The target is a bacterial dopa 4,5-dioxygenase, with this sequence: MPHFPDYHAHVYFDPEEAEEAGALCKAMKDSLGIAMGRVHSRPVGPHPRGSCQMTIPADRIGEALEWMMLNRGRFTVFCHGNSGNDLADHTAHVMWLGPSEALDISQFLPR

The starting binder is an antibody Fv, with this sequence: VH: QVQLVQSGAEVKKPGASVKVSCKGSGYDITKHYMHWVRQAPGQRLEWIGEILALLDYTKYNQKFKGRVTLTVDISASTAYMELSSLRSEDTAVYYCARRNFNEDEDGRGIWGQGTLVTVSS VL: DVVMTQSPLSLPVTPGEPASISCRSSQSLLDDYGDNNLNWYLQKPGQSPQLLIYGDSYRASGVPDRFSGSGSGTDFTLKISRVEAEDVGVYYCMQDLPSPYTFGQGTKVEIK

Folding the sequences together gives this model.
Amino acid sequence: MPHFPDYHAHVYFDPEEAEEAGALCKAMKDSLGIAMGRVHSRPVGPHPRGSCQMTIPADRIGEALEWMMLNRGRFTVFCHGNSGNDLADHTAHVMWLGPSEALDISQFLPR
Amino acid sequence: QVQLVQSGAEVKKPGASVKVSCKGSGYDITKHYMHWVRQAPGQRLEWIGEILALLDYTKYNQKFKGRVTLTVDISASTAYMELSSLRSEDTAVYYCARRNFNEDEDGRGIWGQGTLVTVSS
Amino acid sequence: DVVMTQSPLSLPVTPGEPASISCRSSQSLLDDYGDNNLNWYLQKPGQSPQLLIYGDSYRASGVPDRFSGSGSGTDFTLKISRVEAEDVGVYYCMQDLPSPYTFGQGTKVEIK
Repeated sequence: MPHFPDYHAHVYFDPEEAEEAGALCKAMKDSLGIAMGRVHSRPVGPHPRGSCQMTIPADRIGEALEWMMLNRGRFTVFCHGNSGNDLADHTAHVMWLGPSEALDISQFLPR
Repeated sequence: QVQLVQSGAEVKKPGASVKVSCKGSGYDITKHYMHWVRQAPGQRLEWIGEILALLDYTKYNQKFKGRVTLTVDISASTAYMELSSLRSEDTAVYYCARRNFNEDEDGRGIWGQGTLVTVSS
Repeated sequence: DVVMTQSPLSLPVTPGEPASISCRSSQSLLDDYGDNNLNWYLQKPGQSPQLLIYGDSYRASGVPDRFSGSGSGTDFTLKISRVEAEDVGVYYCMQDLPSPYTFGQGTKVEIK
């Protein structure tokens, strides 16, 4: 059976919210001991807005989801498992905290 | 315009406490990390701790454990650093600073002007 | 605690000449994303510290391009391609990977 060794959670924000979103992600990193990526104020990769990536080990996903439920406020979070199949990870192995948004998955499609 | 304005210089005796204020304007100080840093004469900069008031989060350098308390008065838009049981080696300039995450939009960071605390018998 | 060690501690310079400051950390500052958590600050005489470089090599907004940072895991360098009179002050490296965040001893740059 497939197993996700870790997860990504992408906190989405508008450009003027970048500092507040960064503070949220840093608080998550400091509270849970999980890795925090850079705060991108413009869309990168498949992401529709500014984003900051958190990498969540599989044994921390339960407490990370609870932390985000309690603390994310208005920020939409796109969370997905990492299986090694990028297309499946961004289409099927997904969950959304807040309203879902359209991703640009073109980079994951076969040539 | 984002500014951090600190309280004035203080002279204290050993064993006393000091409470340095840092008033933030031009942004909501509850939604951003506030860091506190000090610099003793001829010494390197030293991180004291950080506070994020929105999530009631504080973290302290263990060197100061039990002696330092960081708080924010939301209605006054003011952060405070209180240091108790003062010793002569606590003589330093104390700074507040806001952490910047979005490097595209921020200048050289936002630091208060510093507050000299002198501890002398 | 991560120990940050700068050299030299004093750097007299002639305006127009290059300058180079070294910083070493007692452990790797490389995070899981391949980024180095090393920052450079300048404290000009009578002023608060100001950020010059973050993430090892990224200039903060408004910092002249004569300042550049580079490094790997534990060894980092700040370069000033042509020193100007306004560049005098004390330069600090700082790591912000593990708590407590720690600074180097500082490098005093002055006009000789």

The site spans a target helix bearing Glu19, Ala23, Lys26, Ala27 and Asp30, the loop from Ala35 to Arg42, and neighbouring strand and helix residues. Binder residues are marked HC (heavy chain) or LC (light chain) and numbered sequentially along each chain; unmarked residues are the target's. Every structure and binding verdict here comes from computation, not experiment. Each variant is built on and compared with the incumbent, the best design so far.

Q: HC Tyr33 lies against Ala23, Lys26 and Ala27 and hydrogen-bonds to Asp30 and the Ala27 backbone. HC Asn100 touches Glu19, and HC Arg98 has no stable target contact. What verdict would you give HC Tyr33Thr, HC Arg98Thr and HC Asn100Gln together?

A: Unfavourable; predicted binding falls sharply, and the starting design stays. No reliable pose emerges. Threonine is probably too short to replace tyrosine's contacts, but the substitutions are not tested separately here.

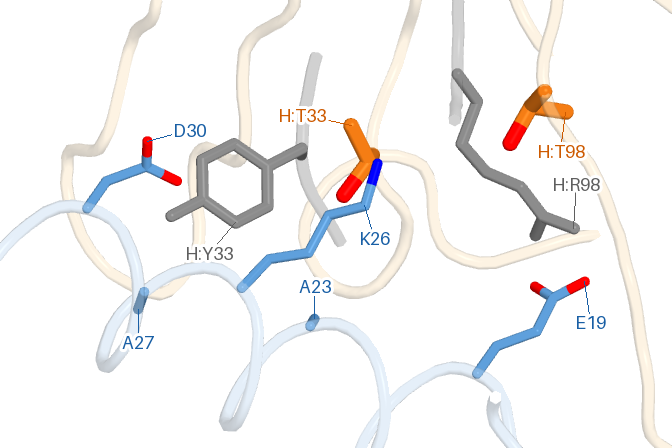
HC Tyr33Thr and HC Arg98Thr, with old side chains gray, new ones orange, and target Glu19, Ala23, Lys26, Ala27 and Asp30 blue. These views use one predicted model apiece and draw its polar contacts as dashes; the description keeps to bonds found in a majority of the models.

Q: HC Leu55 rests on Trp67 and Asn71, LC Tyr58 rests on Arg38, and HC Arg98 has no regular target partner. What happens to binding with HC Leu55Phe, HC Arg98Ser and LC Tyr58Glu?

A: Binding is predicted to deteriorate greatly, so the variant is dropped. It cannot be placed with confidence. Both variants so far remove HC Arg98, which might support the CDR-H3 loop, though the other substitutions could equally be responsible.

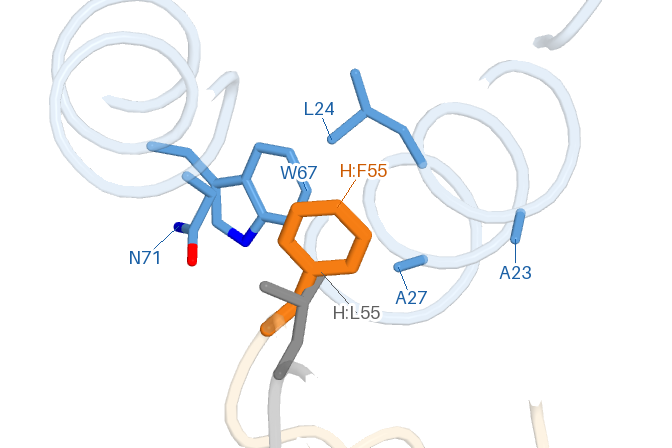
HC Leu55Phe with target Ala23, Leu24, Ala27, Trp67 and Asn71.

Q: The framework residue LC Tyr54 only grazes Arg38. What consequence do you predict for target engagement from LC Tyr54Asn?

A: Essentially no change in modelled engagement, and the incumbent stays. Asparagine also grazes Arg38, while LC Asp32 leaves Ala35 and LC Asp35 loses its salt bridge to Arg38. The ring and these contacts appear to contribute little.

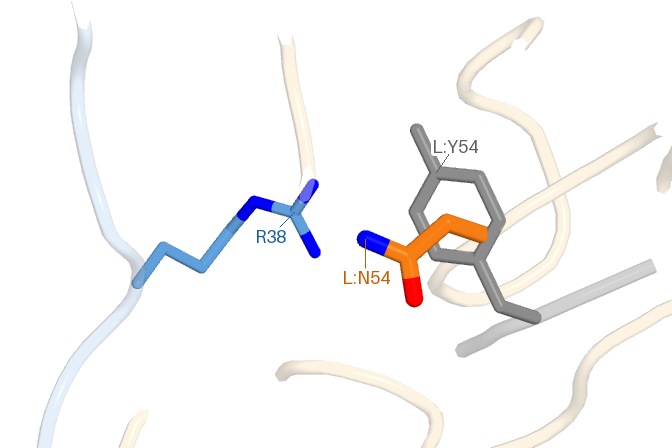
LC Tyr54Asn with target Arg38.

Q: HC Asn102 touches Ala18 and hydrogen-bonds to Ser41 and, through its backbone, to Glu19. Is complex formation favoured or disfavoured by HC Asn102Phe?

A: Strongly disfavoured in the prediction, and the substitution is discarded. No convincing complex forms. A side chain with no polar group may suit this partly polar spot poorly.

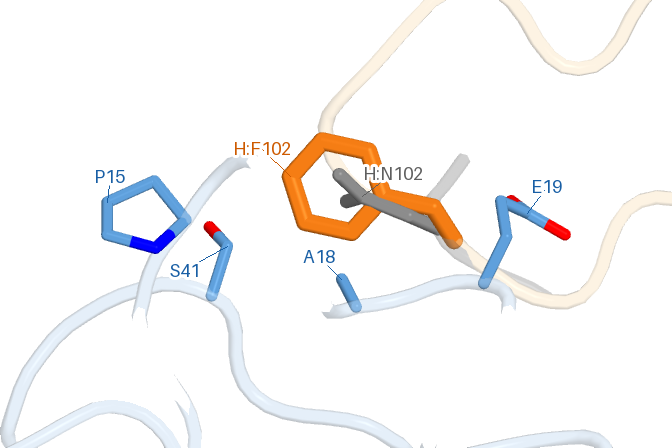
HC Asn102Phe with target Pro15, Ala18, Glu19 and Ser41.

Q: HC Lys31 forms a salt bridge with Glu20 near the like-charged Arg74, HC Arg99 leans on Lys26, and HC Asn102 meets Ala18, Glu19 and Ser41. How would you judge HC Lys31Val, HC Arg99Pro and HC Asn102Asp?

A: Unfavourable; computed binding drops steeply, and none is kept. The pose is uncertain. A lost salt bridge, a constrained backbone and a new negative charge near Glu19 are all plausible causes.

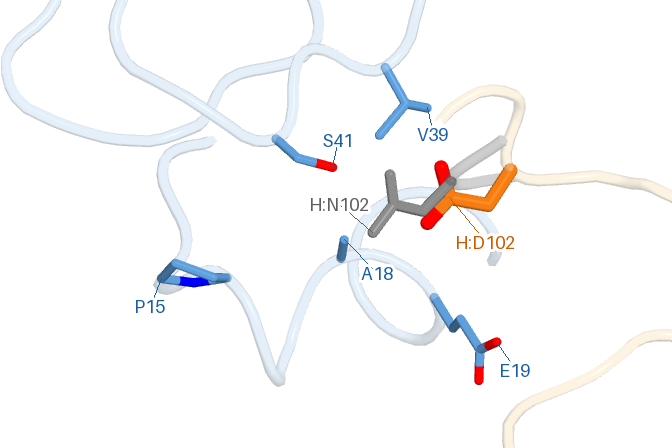
HC Asn102Asp with target Pro15, Ala18, Glu19, Val39 and Ser41.

Q: What happens to binding when the binder carries only HC Arg99Pro, replacing the arginine that leans on Lys26?

A: Predicted binding deteriorates greatly, and the incumbent stands. Proline alone is enough to leave the pose unresolved. It restricts the backbone and removes an amide hydrogen, so it probably distorts CDR-H3.

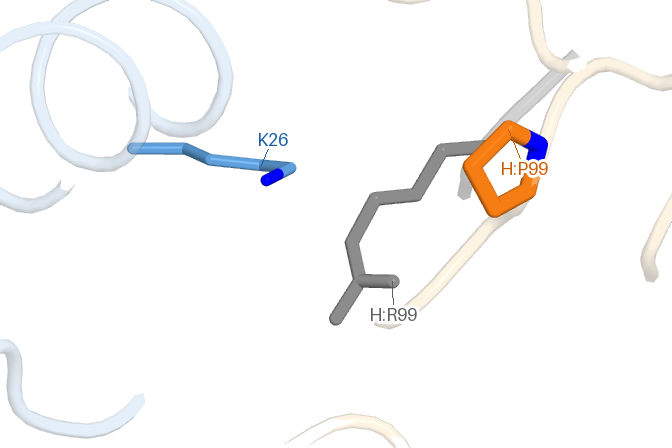
HC Arg99Pro with target Lys26, the variant laid onto the earlier design's pose.

Q: HC Leu52 in CDR-H2 touches Ala23. What do you expect HC Leu52Tyr to do to target engagement?

A: Engagement is predicted to strengthen, and this variant becomes the incumbent. Tyrosine keeps Ala23 and also reaches Ala27. These small residues, a helical turn apart, likely offer a flat patch that a ring covers better than leucine.

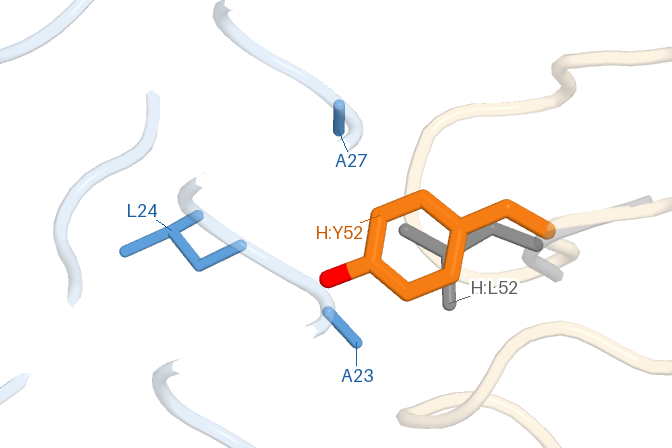
HC Leu52Tyr with target Ala23, Leu24 and Ala27.

Q: HC Tyr33 holds the helix from Ala23 to Asp30, HC Asp104 hydrogen-bonds to Ser41 and pairs with Arg42, and LC Asp32 touches Ala35. Do HC Tyr33Arg, HC Asp104Met and LC Asp32Lys favour or disfavour complex formation?

A: They heavily disfavour the modelled complex and are dropped. No dependable pose is found. Losing the tyrosine ring and placing a positive charge near Lys26 may be costly, though no substitution is isolated.

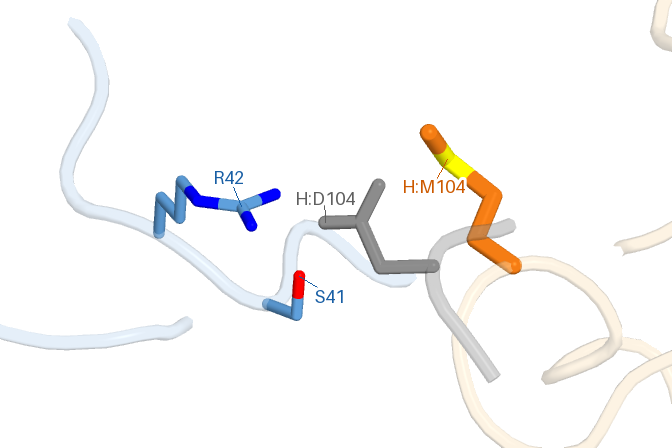
HC Asp104Met with target Ser41 and Arg42, the variant laid onto the earlier design's pose.

Q: HC Tyr57 rests on Asp30, HC Asn102 now meets Ala18 and Glu19, and HC Glu103 makes no lasting contact. What is your verdict on HC Tyr57Ile, HC Asn102Lys and HC Glu103Leu?

A: Favourable; predicted binding goes up, and all three join the incumbent. HC Ile57 sits on Ala27, while HC Lys59 gains a salt bridge to Asp30 despite nearing Lys26. HC Lys102 keeps the backbone bond to Glu19, lies along Ala18, Glu19 and Ser41, and hydrogen-bonds to the Pro15 backbone. HC Leu103 finds no consistent partner. The new polar contacts may explain the gain, but the credit cannot be divided.

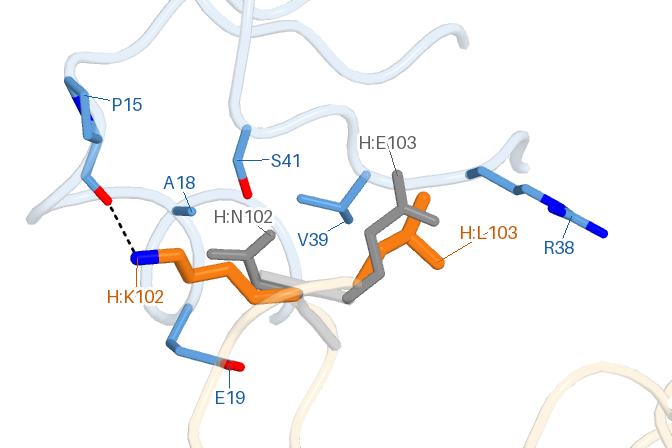
HC Asn102Lys and HC Glu103Leu with target Pro15, Ala18, Glu19, Arg38, Val39 and Ser41.

Q: HC Leu55 touches Trp67 and Asn71, HC Ile57 touches Ala27, and HC Arg99 lies against the like-charged Lys26. What happens to binding with HC Leu55Ile, HC Ile57Glu and HC Arg99Asn?

A: Computed binding deteriorates severely, and the incumbent remains. The binder docks differently: HC Ile55 touches Arg42, HC Glu57 forms a salt bridge with that arginine, and HC Asn99 brushes Val44 and Gly45. Glutamate near Asp30 or an altered CDR-H3 might destabilise the earlier pose.

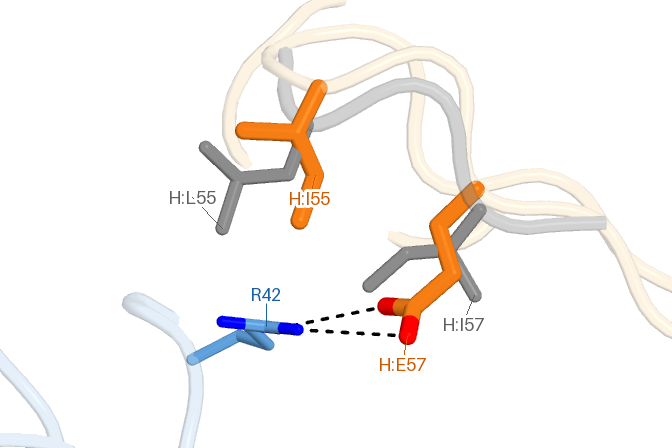
HC Leu55Ile and HC Ile57Glu with target Arg42, the old binder laid onto the new pose.

Q: HC Phe101 nestles among Gly22, Ala23, Lys26, Met36 and Val39, its backbone bonded to Glu19. HC Leu103 has no firm contact, and HC Asp104 hydrogen-bonds to Ser41. How do HC Phe101Val, HC Leu103Asp and HC Asp104Pro affect engagement?

A: Weaker engagement is predicted, and the variant is set aside. HC Val101 only skims Glu19 and Val39, HC Asp103 skims Val39 through Ser41, and HC Pro104 holds nothing steadily. HC Arg98 gains a salt bridge to Glu19, but HC Arg99 leaves Lys26 and HC Lys102 loses its backbone bond to Glu19. Lost aromatic packing is a likely contributor.

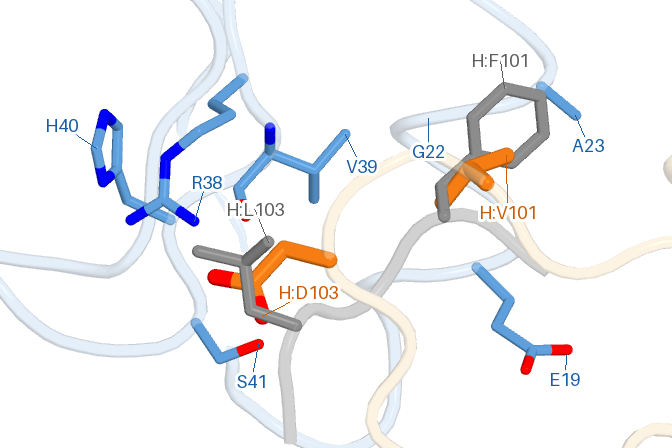
HC Phe101Val and HC Leu103Asp with target Glu19, Gly22, Ala23 and Arg38 through Ser41.

Q: HC His32 touches Glu19 and Glu20, and HC Lys102 meets Pro15, Ala18, Glu19 and Ser41. LC Tyr33 covers Ala35 through Gly37 and Gln53, hydrogen-bonding to Gln53 and Thr55. Is complex formation favoured or disfavoured by HC His32Lys, HC Lys102Leu and LC Tyr33Asn?

A: Strongly disfavoured, as computed, so none carries forward. HC Lys32 retains only Glu19, and HC Leu102 gains Val39 but loses the Pro15 bond. LC Asn33 hydrogen-bonds to Thr55 and the Met36 backbone without reproducing the ring's packing. That lost cover may matter, although the heavy-chain substitutions could also contribute.

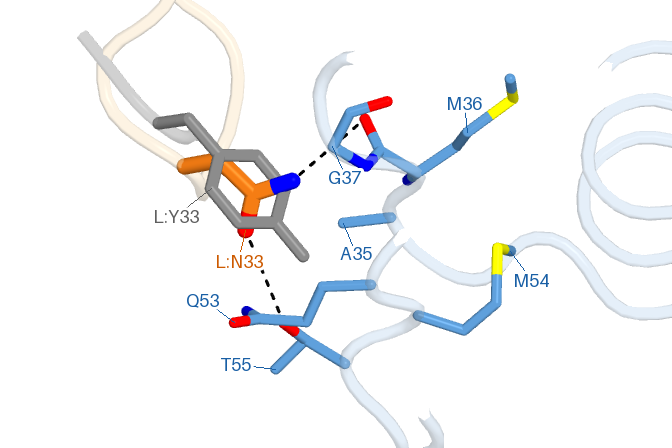
LC Tyr33Asn with target Ala35 through Gly37 and Gln53 through Thr55.

Q: HC Asn100 sits against Glu19. What verdict would you give HC Asn100Gln alone?

A: Neutral; predicted binding is about flat, and the incumbent stays. Glutamine makes only glancing contact with Glu19, suggesting that close packing here matters little. The first variant's decline therefore more likely involves HC Tyr33Thr or HC Arg98Thr.

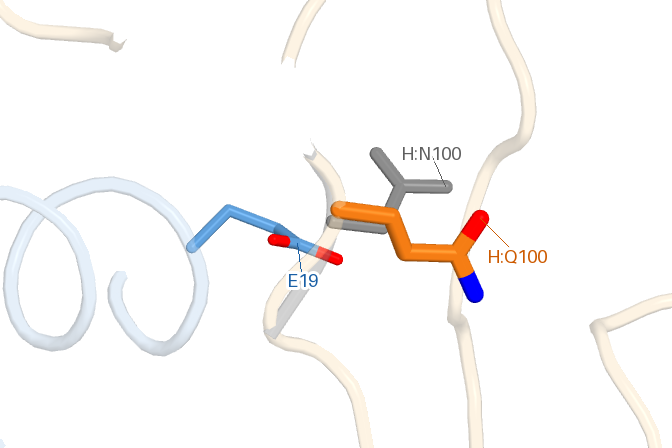
HC Asn100Gln with target Glu19.

Q: HC Lys102 bonds to the Pro15 backbone and lies along Ala18, Glu19 and Ser41. What happens to binding with HC Lys102Tyr?

A: Modelled binding stays roughly level, and lysine is retained. Tyrosine contacts Ala18, Val39 and Ser41, keeps the backbone bond to Glu19, and hydrogen-bonds to Ser41. A ring evidently can fit, so phenylalanine's earlier result may reflect its missing hydroxyl or the different surrounding sequence.

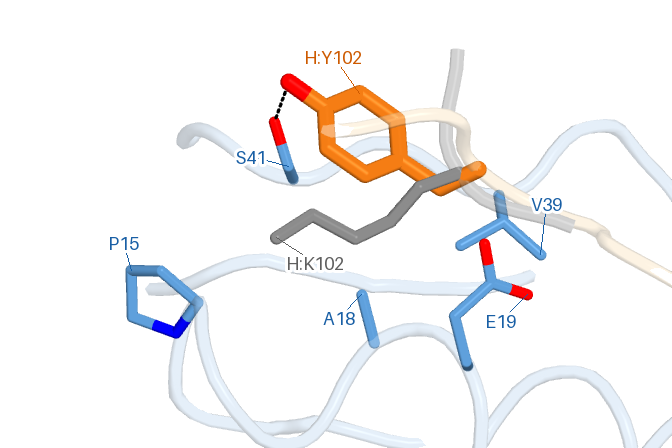
HC Lys102Tyr with target Pro15, Ala18, Glu19, Val39 and Ser41.

Q: HC Asp104 hydrogen-bonds to Ser41. What consequence do you predict for engagement from HC Asp104Ile?

A: No real change is predicted, and aspartate stays. Isoleucine has no persistent target contact, and HC Lys102 slips off Ala18. The Ser41 bond seems dispensable, perhaps because water can replace it.

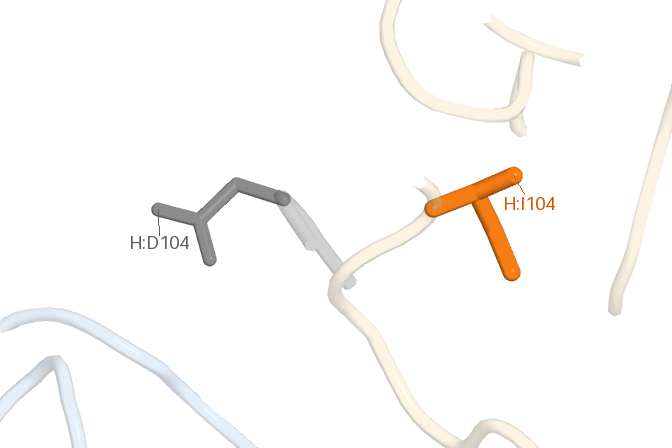
HC Asp104Ile, the old binder laid onto the new pose, with no target residue close enough to be drawn.

Q: HC Arg108 in CDR-H3 has no stable contact with the target. Is complex formation favoured or disfavoured by HC Arg108Lys?

A: Favoured in the prediction, and the variant becomes the incumbent. The new lysine merely brushes Glu19, which does not explain the gain. Elsewhere, HC Arg98 forms a salt bridge with Glu19, and HC Lys102 settles against Met36 and bonds to its backbone. HC Arg99 leaves Lys26, and HC Phe101 loses its backbone bond to Glu19. The benefit is probably indirect, through a rearranged CDR-H3.

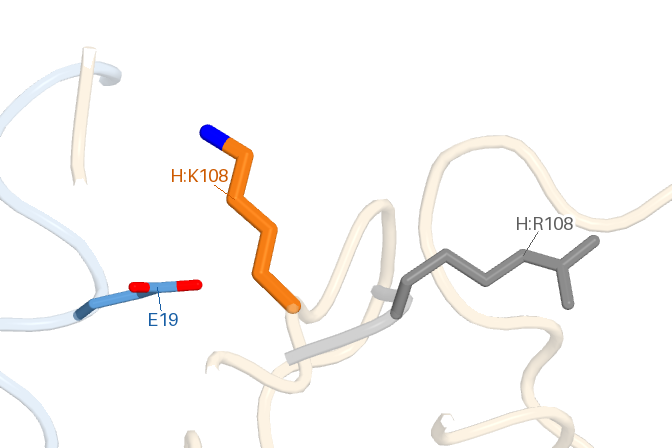
HC Arg108Lys with target Glu19, the old binder laid onto the new pose.

The best design overall carries HC Leu52Tyr, HC Tyr57Ile, HC Asn102Lys, HC Glu103Leu and HC Arg108Lys. Its interface is confidently modelled, and its predicted binding is far better than the starting design's.

Its sequence is: VH: QVQLVQSGAEVKKPGASVKVSCKGSGYDITKHYMHWVRQAPGQRLEWIGEIYALLDITKYNQKFKGRVTLTVDISASTAYMELSSLRSEDTAVYYCARRNFKLDEDGKGIWGQGTLVTVSS VL: DVVMTQSPLSLPVTPGEPASISCRSSQSLLDDYGDNNLNWYLQKPGQSPQLLIYGDSYRASGVPDRFSGSGSGTDFTLKISRVEAEDVGVYYCMQDLPSPYTFGQGTKVEIK

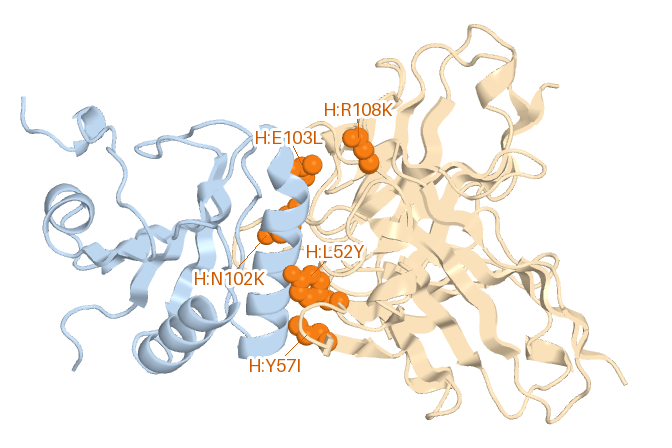
The whole final complex, with the target pale blue, the binder pale orange, and side chains that differ from the start as orange spheres.

Against this target, the predictions favour aromatic cover: HC Tyr33 and HC Tyr52 over Ala23 and Ala27, HC Phe101 against Lys26 and Met36, and LC Tyr33 across Ala35 through Gly37. Of these, only HC Tyr52 is tested alone. Aliphatic HC Leu55 and HC Ile57 extend the packing. Complementary charges surround it, with HC Lys31 at Glu20, HC Glu50 at Lys26, HC Lys59 at Asp30 and HC Arg98 at Glu19.

HC position 102 appears to prefer a side chain with a hydrogen-bonding tip, such as lysine or tyrosine. HC positions 100 and 104 and LC position 54 tolerate the single substitutions tried, although HC Asp104 lies along Arg38 through Ser41 in the final model and may be less free there. The predictions argue against proline at HC position 99 and, in the starting context, phenylalanine at HC position 102. More tentatively, they disfavour removing HC Arg98 or giving up the rings of HC Tyr33, HC Phe101 and LC Tyr33.